The target is the ferredoxin subunit of bifunctional 3-phenylpropionate/cinnamic acid dioxygenase.

Target sequence: MLEVCALAELPAGERRTVAWEGTEIGVFNCDGEILAIEDVCTHDGASLGDGPLDTGACTVECPRHGALFDLRTGAALTLPAYIPVETFPVLVEDGQIKIEVE

Starting nanobody, numbered sequentially rather than by an antibody scheme: QVQLVESGGGLVQAGGSLRLSCAASGFKSSSRAMAWFRRAPGKEREFVAAISGRNGYTYYTDSVKGRFTISRDHAKNTVSLQMNSLRPEDTAVYYCARGRGRSIGGFGEFYDYWGQGTRVTVSA

Folding the sequences together gives this model.
């Protein structure tokens, strides 16, 4: 498990990026649900890091071309992306957010 | 130290089958995306198939859908490409590639390590 941060440090609507072995992972608080996906747009390789988060839909938008990704499944919801991003299982334990990286 | 080694190439008649294998060694994690690309004589390298690092998503270029199957063995750190119903236009050097991350991409820039290739020749 990779330690991300304390749950109190990631309020609803916020995000954080962590790195593991050269892979960047976006961790999002979607209205109380903590979700993690690889921080990459599968259309062009751009980071999703600053892209808009829609907490109602639980989606993140690629800032370069606007492709939407579902934070729960990794699914590409709109063109130009059509390949899902990988997801990471999240565990909140003793007030700490952790992700499974193996 | 870090290597991708392809095997399984050869000469086969049209309509035949081959199975390519790629052994990854020297890598700490087997959770990266893996892909096959190919370069036909006189052409640029093109994407063939990929498999994601953990979720097992697969993606194929249109010309091979239904004929080629990518699979992986995480314990052995290998990826395979089963090629059925081979055609002369499948003649190429096939390259194994490892992703910079877990997610698939259709461009070479998604991949940071490449094998030396294995030659596939499909005769009419």
């Amino acid at each position: 498990m990779l330690e991300v941060c304390a749950l109190a440090e990631l309020p609803a609507g916020e995000r954080r990026t962590v790195a593991w072995e050269g892979t960047e992972i976006g961790v999002f608080n979607c209205d109380g649900e903590i979700l993690a996906i690889e921080d990459v747009c599968t259309h062009d390789g751009a980071s999703l890091g600053d892209g808009p988060l829609d907490t109602g839909a639980c989606t993140v938008e690629c800032p370069r071309h606007g492709a939407l990704f579902d934070l729960r499944t990794g699914a590409a919801l709109t063109l130009p992306a059509y390949i899902p991003v990988e997801t990471f299982p999240v565990l909140v334990e003793d007030g700490q957010i952790k992700i499974e990286v193996e | 130290q870090v290597q991708l080694v392809e095997s399984g190439g050869g000469l086969v008649q049209a309509g035949g089958s081959l199975r390519l294998s790629c052994a990854a060694s020297g890598f700490k994690s087997s959770s990266r995306a893996m892909a096959w690309f190919r370069r036909a004589p006189g052409k640029e390298r093109e994407f063939v198939a990929a498999i994601s690092g953990r979720n097992g998503y697969t993606y194929y270029t249109d010309s091979v859908k239904g004929r080629f199957t990518i699979s992986r063995d995480h314990a052995k750190n290998t990826v395979s490409l089963q090629m059925n119903s081979l055609r002369p236009e499948d003649t190429a050097v096939y390259y194994c590639a490892r992703g910079r991350g877990r997610s698939i991409g259709g461009f070479g820039e998604f991949y940071d390590y490449w094998g030396q290739g294995t030659r596939v020749t499909v005769s009419a």

All structures and outcomes here are computed predictions, not measurements.

Will Ser52Gln/Tyr57Phe/Ser103Gly let the binder engage the target more strongly?

Prediction: No, far less strongly. In the starting binder, Ser52 in CDR2 hydrogen-bonds to target Glu86, Tyr57 to the backbone of target Thr73, and Ser103 in CDR3 to target Glu38 and the Glu86 backbone. All three hydroxyls disappear and the variant cannot be placed reliably, so no single substitution takes the blame.

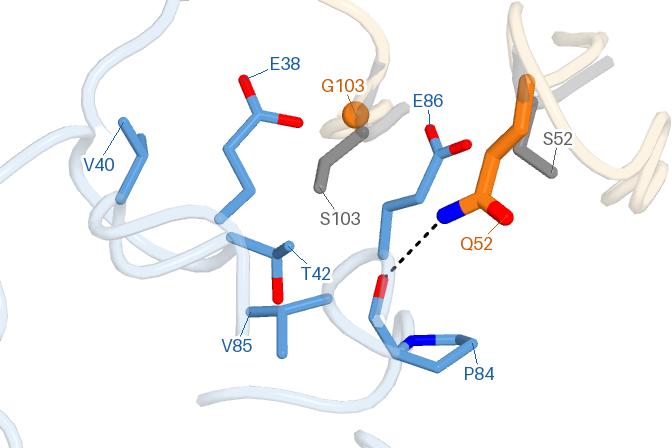
Ser103Gly and Ser52Gln near target Glu38 and Glu86, with old side chains gray, new ones orange and target residues blue. In every panel, a dashed line is a polar contact in that particular model; the description keeps to bonds found in a majority of the models.

Can Phe107Met be regarded as beneficial for engaging the target?

Prediction: No, it is inconsequential. The CDR3 phenylalanine grazes target His43, while methionine rests against target Asp44, apparently an even trade.

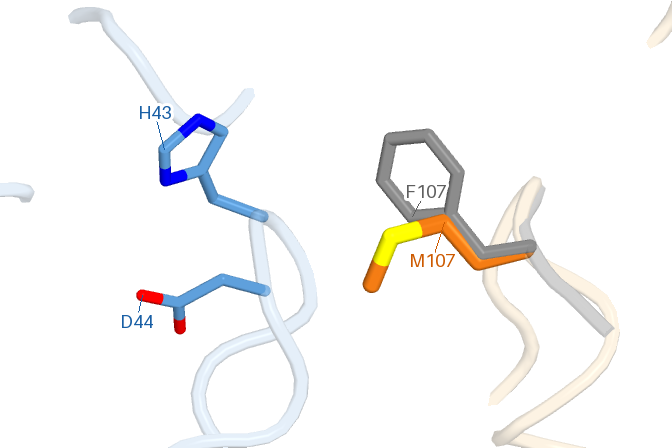
Phe107Met beside target His43 and Asp44.

Does Asn55Met/Gly105Met lose or gain affinity relative to the starting design?

Prediction: It gains affinity and becomes the working design. Binder Met55 keeps its contacts with target Glu86 and trades a hydrogen bond to Thr87 for packing. Binder Met105 reaches target Thr42, which glycine did not, while binder Phe110 loses that contact. Added nonpolar packing may explain the gain, though neither substitution is tested alone.

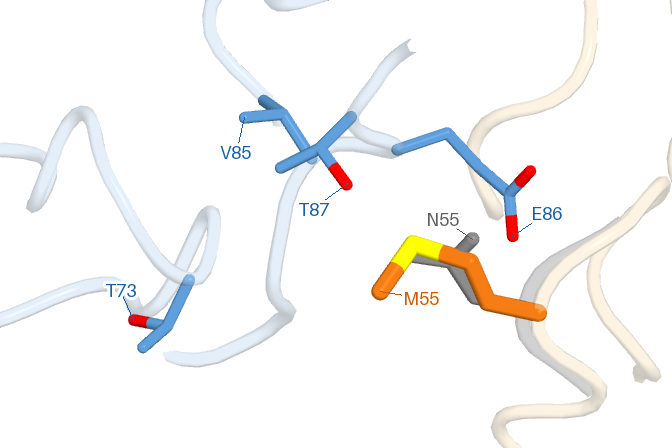
Asn55Met beside target Glu86 and Thr87.

Does the Ser31Thr variant hold the target more tightly?

Prediction: Seemingly not; its grip stays similar. This CDR1 residue goes from brushing target Trp20 to brushing Glu102, so the extra methyl group finds little to do.

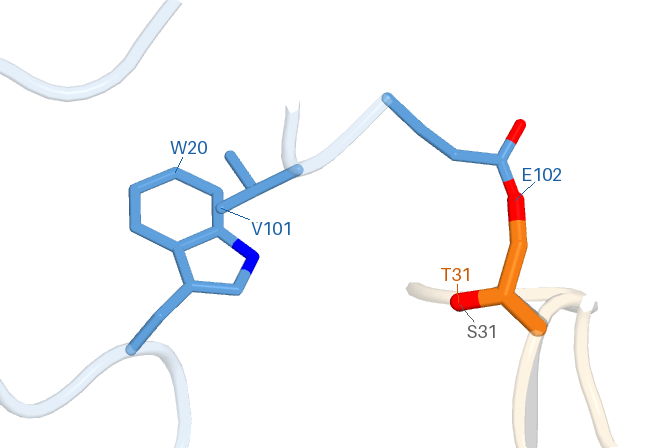
Ser31Thr near target Trp20, Val101 and Glu102.

What is the effect of Arg102Asn/Ser103Leu on binding?

Prediction: Strongly negative. Binder Arg102 lies against target Glu86 and Phe88 and hydrogen-bonds to the Val101 backbone. Asparagine is shorter, and leucine cannot reproduce the hydroxyl bonds of binder Ser103. Either could matter, but the variant has no dependable pose to inspect.

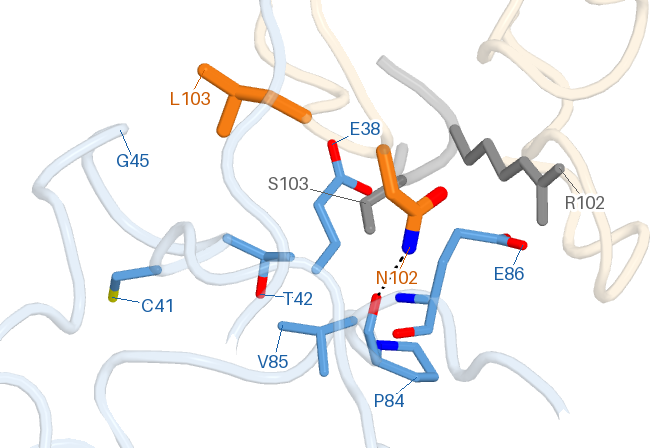
Arg102Asn/Ser103Leu near target Glu38, Thr42 and Glu86.

Any binding benefit from Gly56Arg/Ser103Tyr?

Prediction: None; it is a severe liability. Binder Gly56 only skims target Glu86, whereas binder Ser103 bonds to both Glu38 and Glu86 of the target. Two small residues become bulky, so crowding is plausible, although the modelled placement is too uncertain to show it.

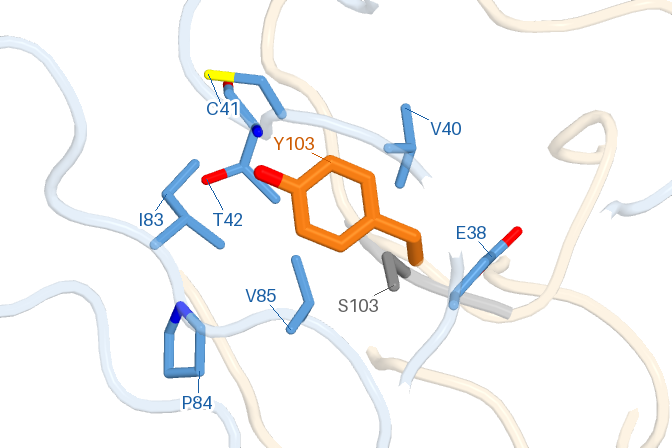
Ser103Tyr laid onto the earlier design's pose, near target Glu38, Val40 and Pro84.

Will Gly53His/Arg54Tyr/Tyr57Arg let the binder engage the target more strongly?

Prediction: No, much less strongly. Binder position 53 stays marginal, position 54 loses its packing against target Pro89, and binder Met55 leaves target Thr87. Binder Arg57 keeps tyrosine's contacts and adds a salt bridge to target Glu86 and a bond to the Val85 backbone. These mixed changes do not readily explain so large a drop.

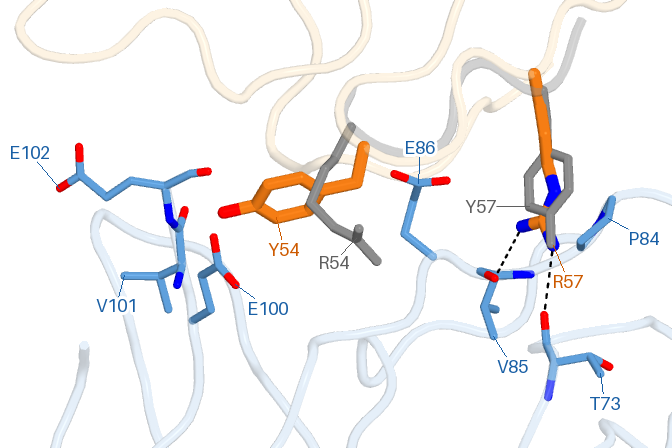
Arg54Tyr and Tyr57Arg near target Thr73, Pro84, Glu86 and Glu100.

Can Gly106Leu be considered beneficial for engagement?

Prediction: Yes, it is beneficial, and it joins the working design. Glycine has no lasting contact, but leucine settles against target Tyr82 and Ile83, and binder Met105 now also reaches target Val40. A branched hydrocarbon suits these aromatic and aliphatic neighbours, so the gain probably comes from covering nonpolar surface.

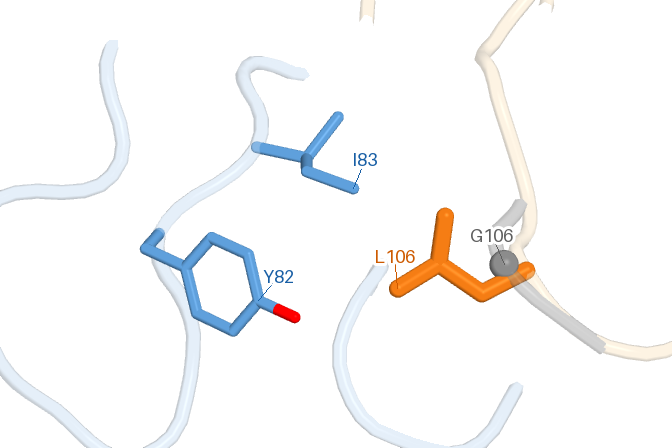
Gly106Leu beside target Tyr82 and Ile83.

Does Ser31Thr lose or gain affinity on this new working design?

Prediction: Neither. Threonine remains at the fringe of target Trp20, Val101 and Glu102. Binder Arg54 loses a salt bridge to target Glu100 at no evident cost.

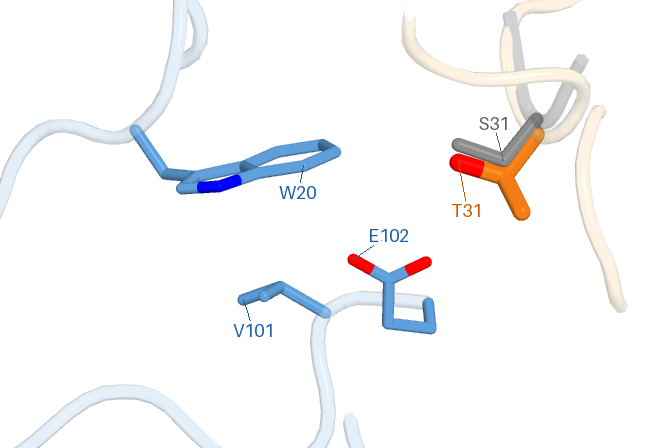
Ser31Thr with target Trp20, Val101 and Glu102.

Does the Tyr59Phe variant hold on more tightly?

Prediction: Seemingly not; its grip is much the same. Both rings lie against target Tyr82 and Ile83, suggesting that this CDR2 hydroxyl is dispensable.

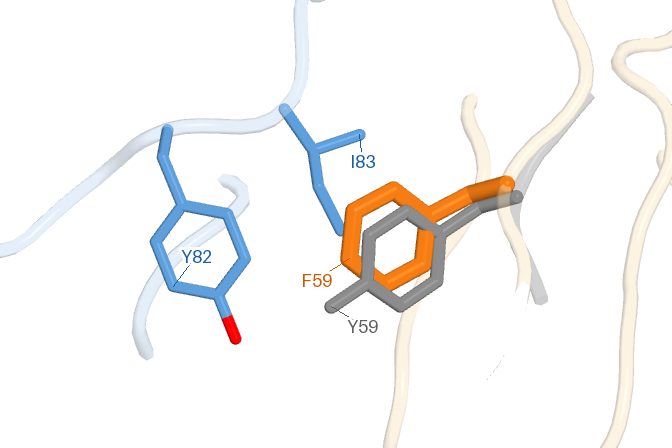
Tyr59Phe beside target Tyr82 and Ile83.

What effect does Ser31Trp/Ser103Tyr have on binding?

Prediction: A very negative one. Binder Trp31 hardly meets the target. Tyr103 presses against target Glu38 and Val40 and keeps its backbone bond, but serine's side-chain bonds to target Glu38 and Glu86 vanish. Packing seems a poor replacement for them, though the tryptophan may also contribute.

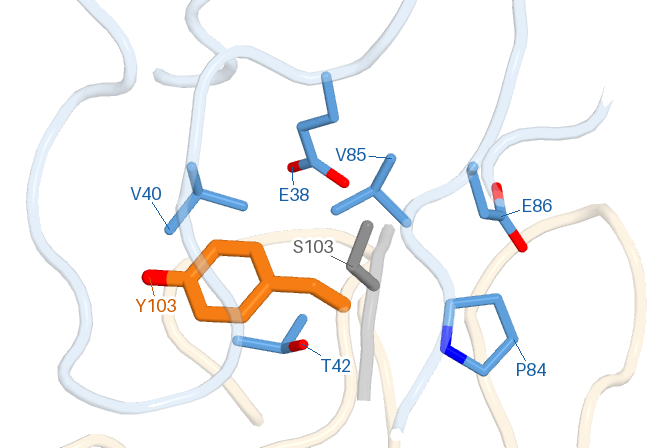
Ser103Tyr among target Glu38, Val40 and Glu86.

Is there any binding benefit from Arg100Lys?

Prediction: No benefit, no harm. Both positively charged side chains make only glancing contact with target Gly22 and Thr23, so little seems at stake.

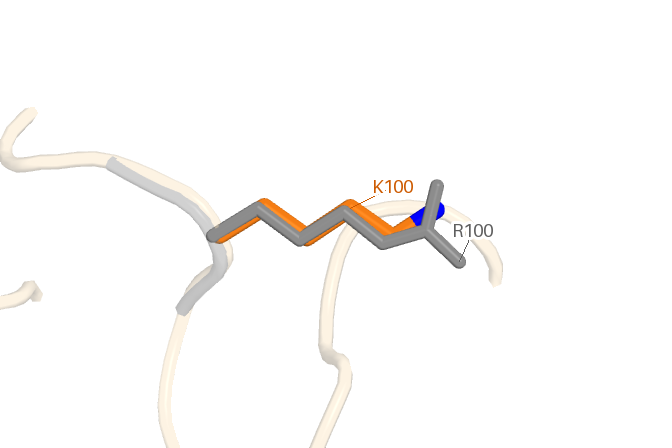
Arg100Lys, with no target residue near enough to draw.

Will Arg32Gly/Arg102Leu make the binder engage more strongly?

Prediction: No, about as strongly. Binder position 32 gives up its bond to the backbone of target Glu21. Leu102 loses target Val101 but still lies against Glu86 and Phe88, adds Trp20, and keeps its backbone bond to Glu38. Packing may therefore matter more than charge at binder position 102.

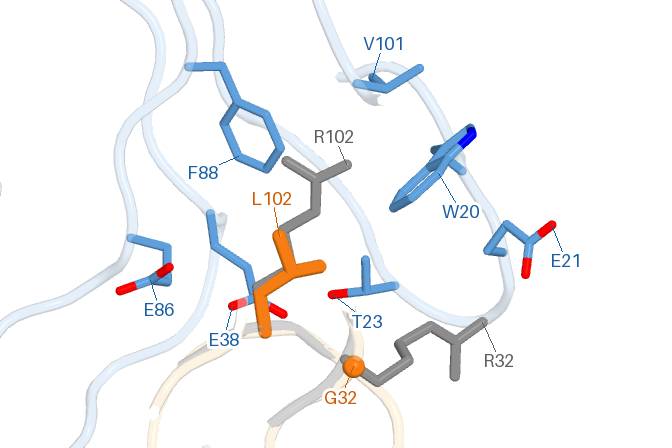
Arg32Gly/Arg102Leu near target Trp20, Glu21, Glu86 and Phe88.

Can Ser30Arg/Met55Gln/Arg102Leu be counted as beneficial?

Prediction: No, the combination is inconsequential. Binder position 30 finds no steady partner either way. Gln55 swaps packing against target Thr87 for a bond to its backbone, and binder Leu102 again trades target Val101 for Trp20. These exchanges appear to balance.

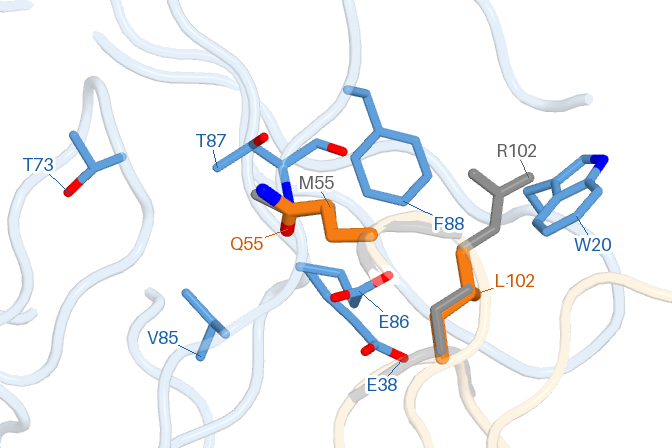
Arg102Leu and Met55Gln near target Trp20, Glu86, Thr87 and Phe88.

Does Ser52Thr/Ser103Tyr gain or lose affinity against the working design?

Prediction: It loses a great deal. Both binder serines hydrogen-bond to target Glu86. Threonine keeps a hydroxyl but adds a branch, while tyrosine carries its hydroxyl much farther out. No trustworthy pose emerges. Every variant replacing binder Ser103 fares badly, which implicates it, although it never changes alone.

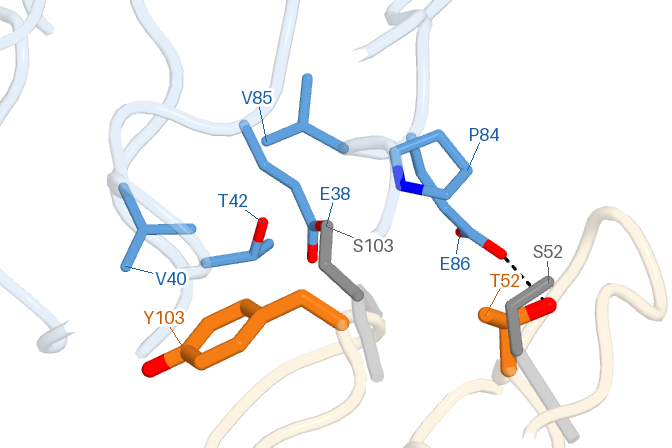
Ser52Thr/Ser103Tyr near target Glu38, Pro84 and Glu86.

Does the Ser30Arg/Ser31Thr/Arg32Lys variant grip the target more tightly?

Prediction: Seemingly yes, and all three substitutions enter the working design. Lys32 keeps arginine's bond to the backbone of target Glu21, adds packing there and bonds to target Thr23. Binder Thr31 now rests against target Glu102, and binder Lys28 against target Glu21, while binder Arg30 stays unengaged. Since Ser31Thr alone is neutral, the new lysine is a plausible contributor, but its effect is not isolated.

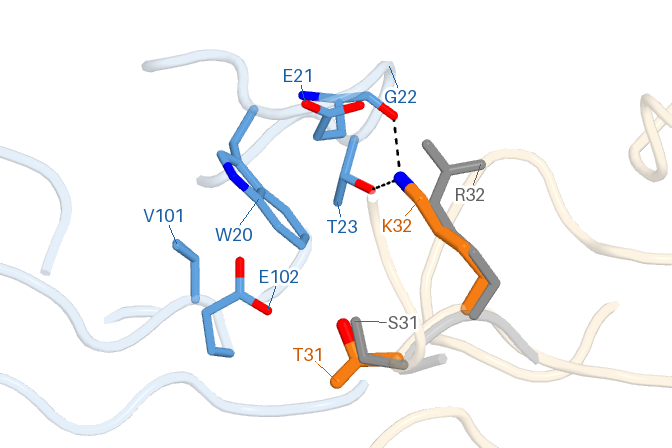
Arg32Lys and Ser31Thr near target Glu21, Thr23 and Glu102.

What is the effect of Tyr59Asp on binding?

Prediction: Neutral. Aspartate loses the ring's contact with target Ile83 but stays against Tyr82 and hydrogen-bonds to it, which may compensate.

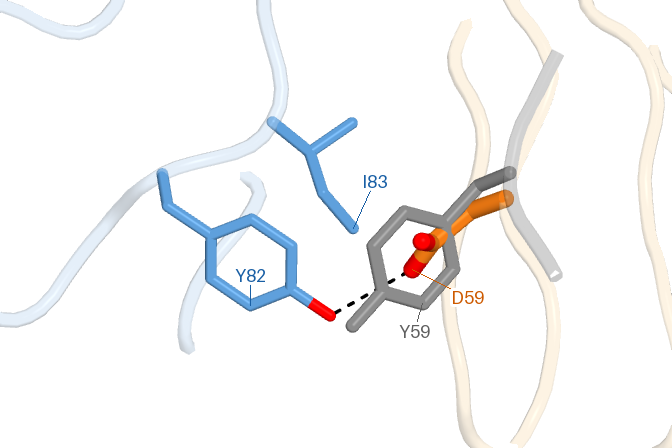
Tyr59Asp beside target Tyr82 and Ile83.

Any binding benefit from Met55Thr?

Prediction: Neither benefit nor harm. Threonine gives up packing against target Thr87 and adds a hydrogen bond to Glu86. Its backbone bond to target Glu86 persists, as with every residue tried here, perhaps explaining the tolerance.

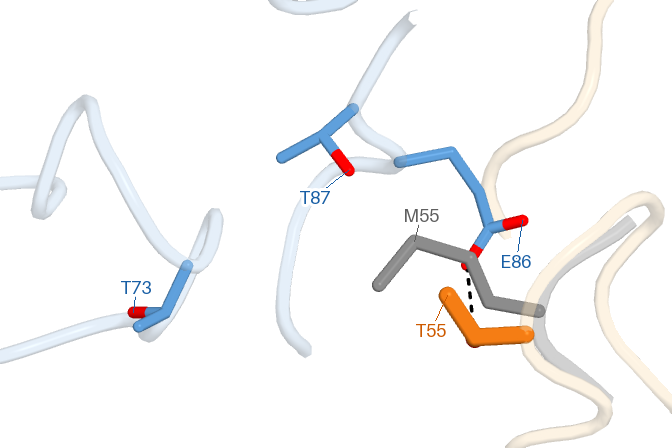
Met55Thr near target Thr73, Glu86 and Thr87.

Will Phe110Asn let the binder engage the target more strongly?

Prediction: No, about as strongly. Packing against target Gly45 fades to a light touch, while binder Gly53 gains a backbone bond to target Glu86. The ring appears nonessential.

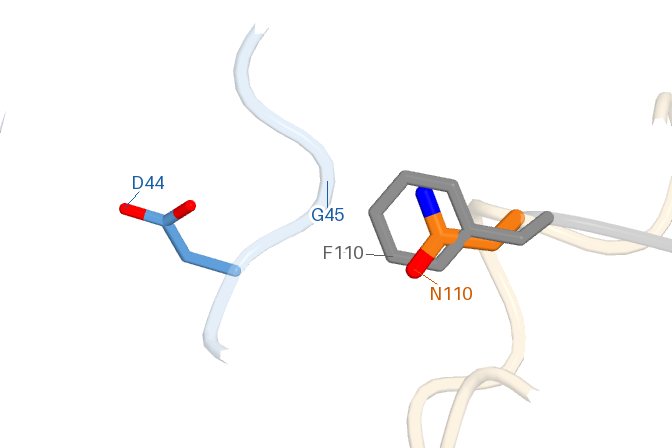
Phe110Asn near target Asp44 and Gly45.

The best design overall carries Ser30Arg/Ser31Thr/Arg32Lys/Asn55Met/Gly105Met/Gly106Leu and is predicted to bind far better than the start.

Final sequence: QVQLVESGGGLVQAGGSLRLSCAASGFKSRTKAMAWFRRAPGKEREFVAAISGRMGYTYYTDSVKGRFTISRDHAKNTVSLQMNSLRPEDTAVYYCARGRGRSIMLFGEFYDYWGQGTRVTVSA

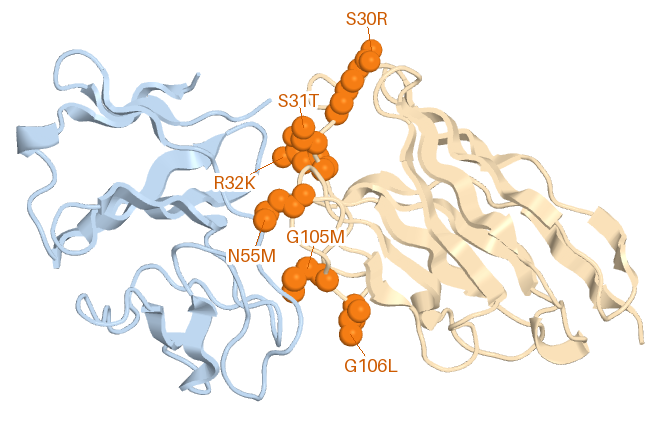
The whole final complex, with the target pale blue, the binder pale orange and side chains that differ from the start as orange spheres.

The predictions favor a binder anchored by hydrogen bonds to target Glu38 and Glu86. Small, hydroxyl-bearing Ser103 bridges the two, supported by binder Ser52 and the backbones of positions 54, 55 and 102. Beside this polar core, they favor hydrophobic side chains in place of CDR3 glycines: most clearly Leu106 against target Tyr82 and Ile83, and possibly Met105 against target Val40 and Thr42. Binder position 102 seems to need enough hydrocarbon to reach target Phe88, from arginine or leucine. In CDR1, Arg30, Thr31 and Lys32 are favored as a set, with the latter two meeting target Glu102, Glu21 and Thr23.

Binder positions 55, 59, 100, 107 and 110 tolerate the substitutions tried. The changes to avoid, on these predictions, are those that remove Ser103 or rebuild binder positions 53, 54 and 57 together, even when they bring new packing or a salt bridge.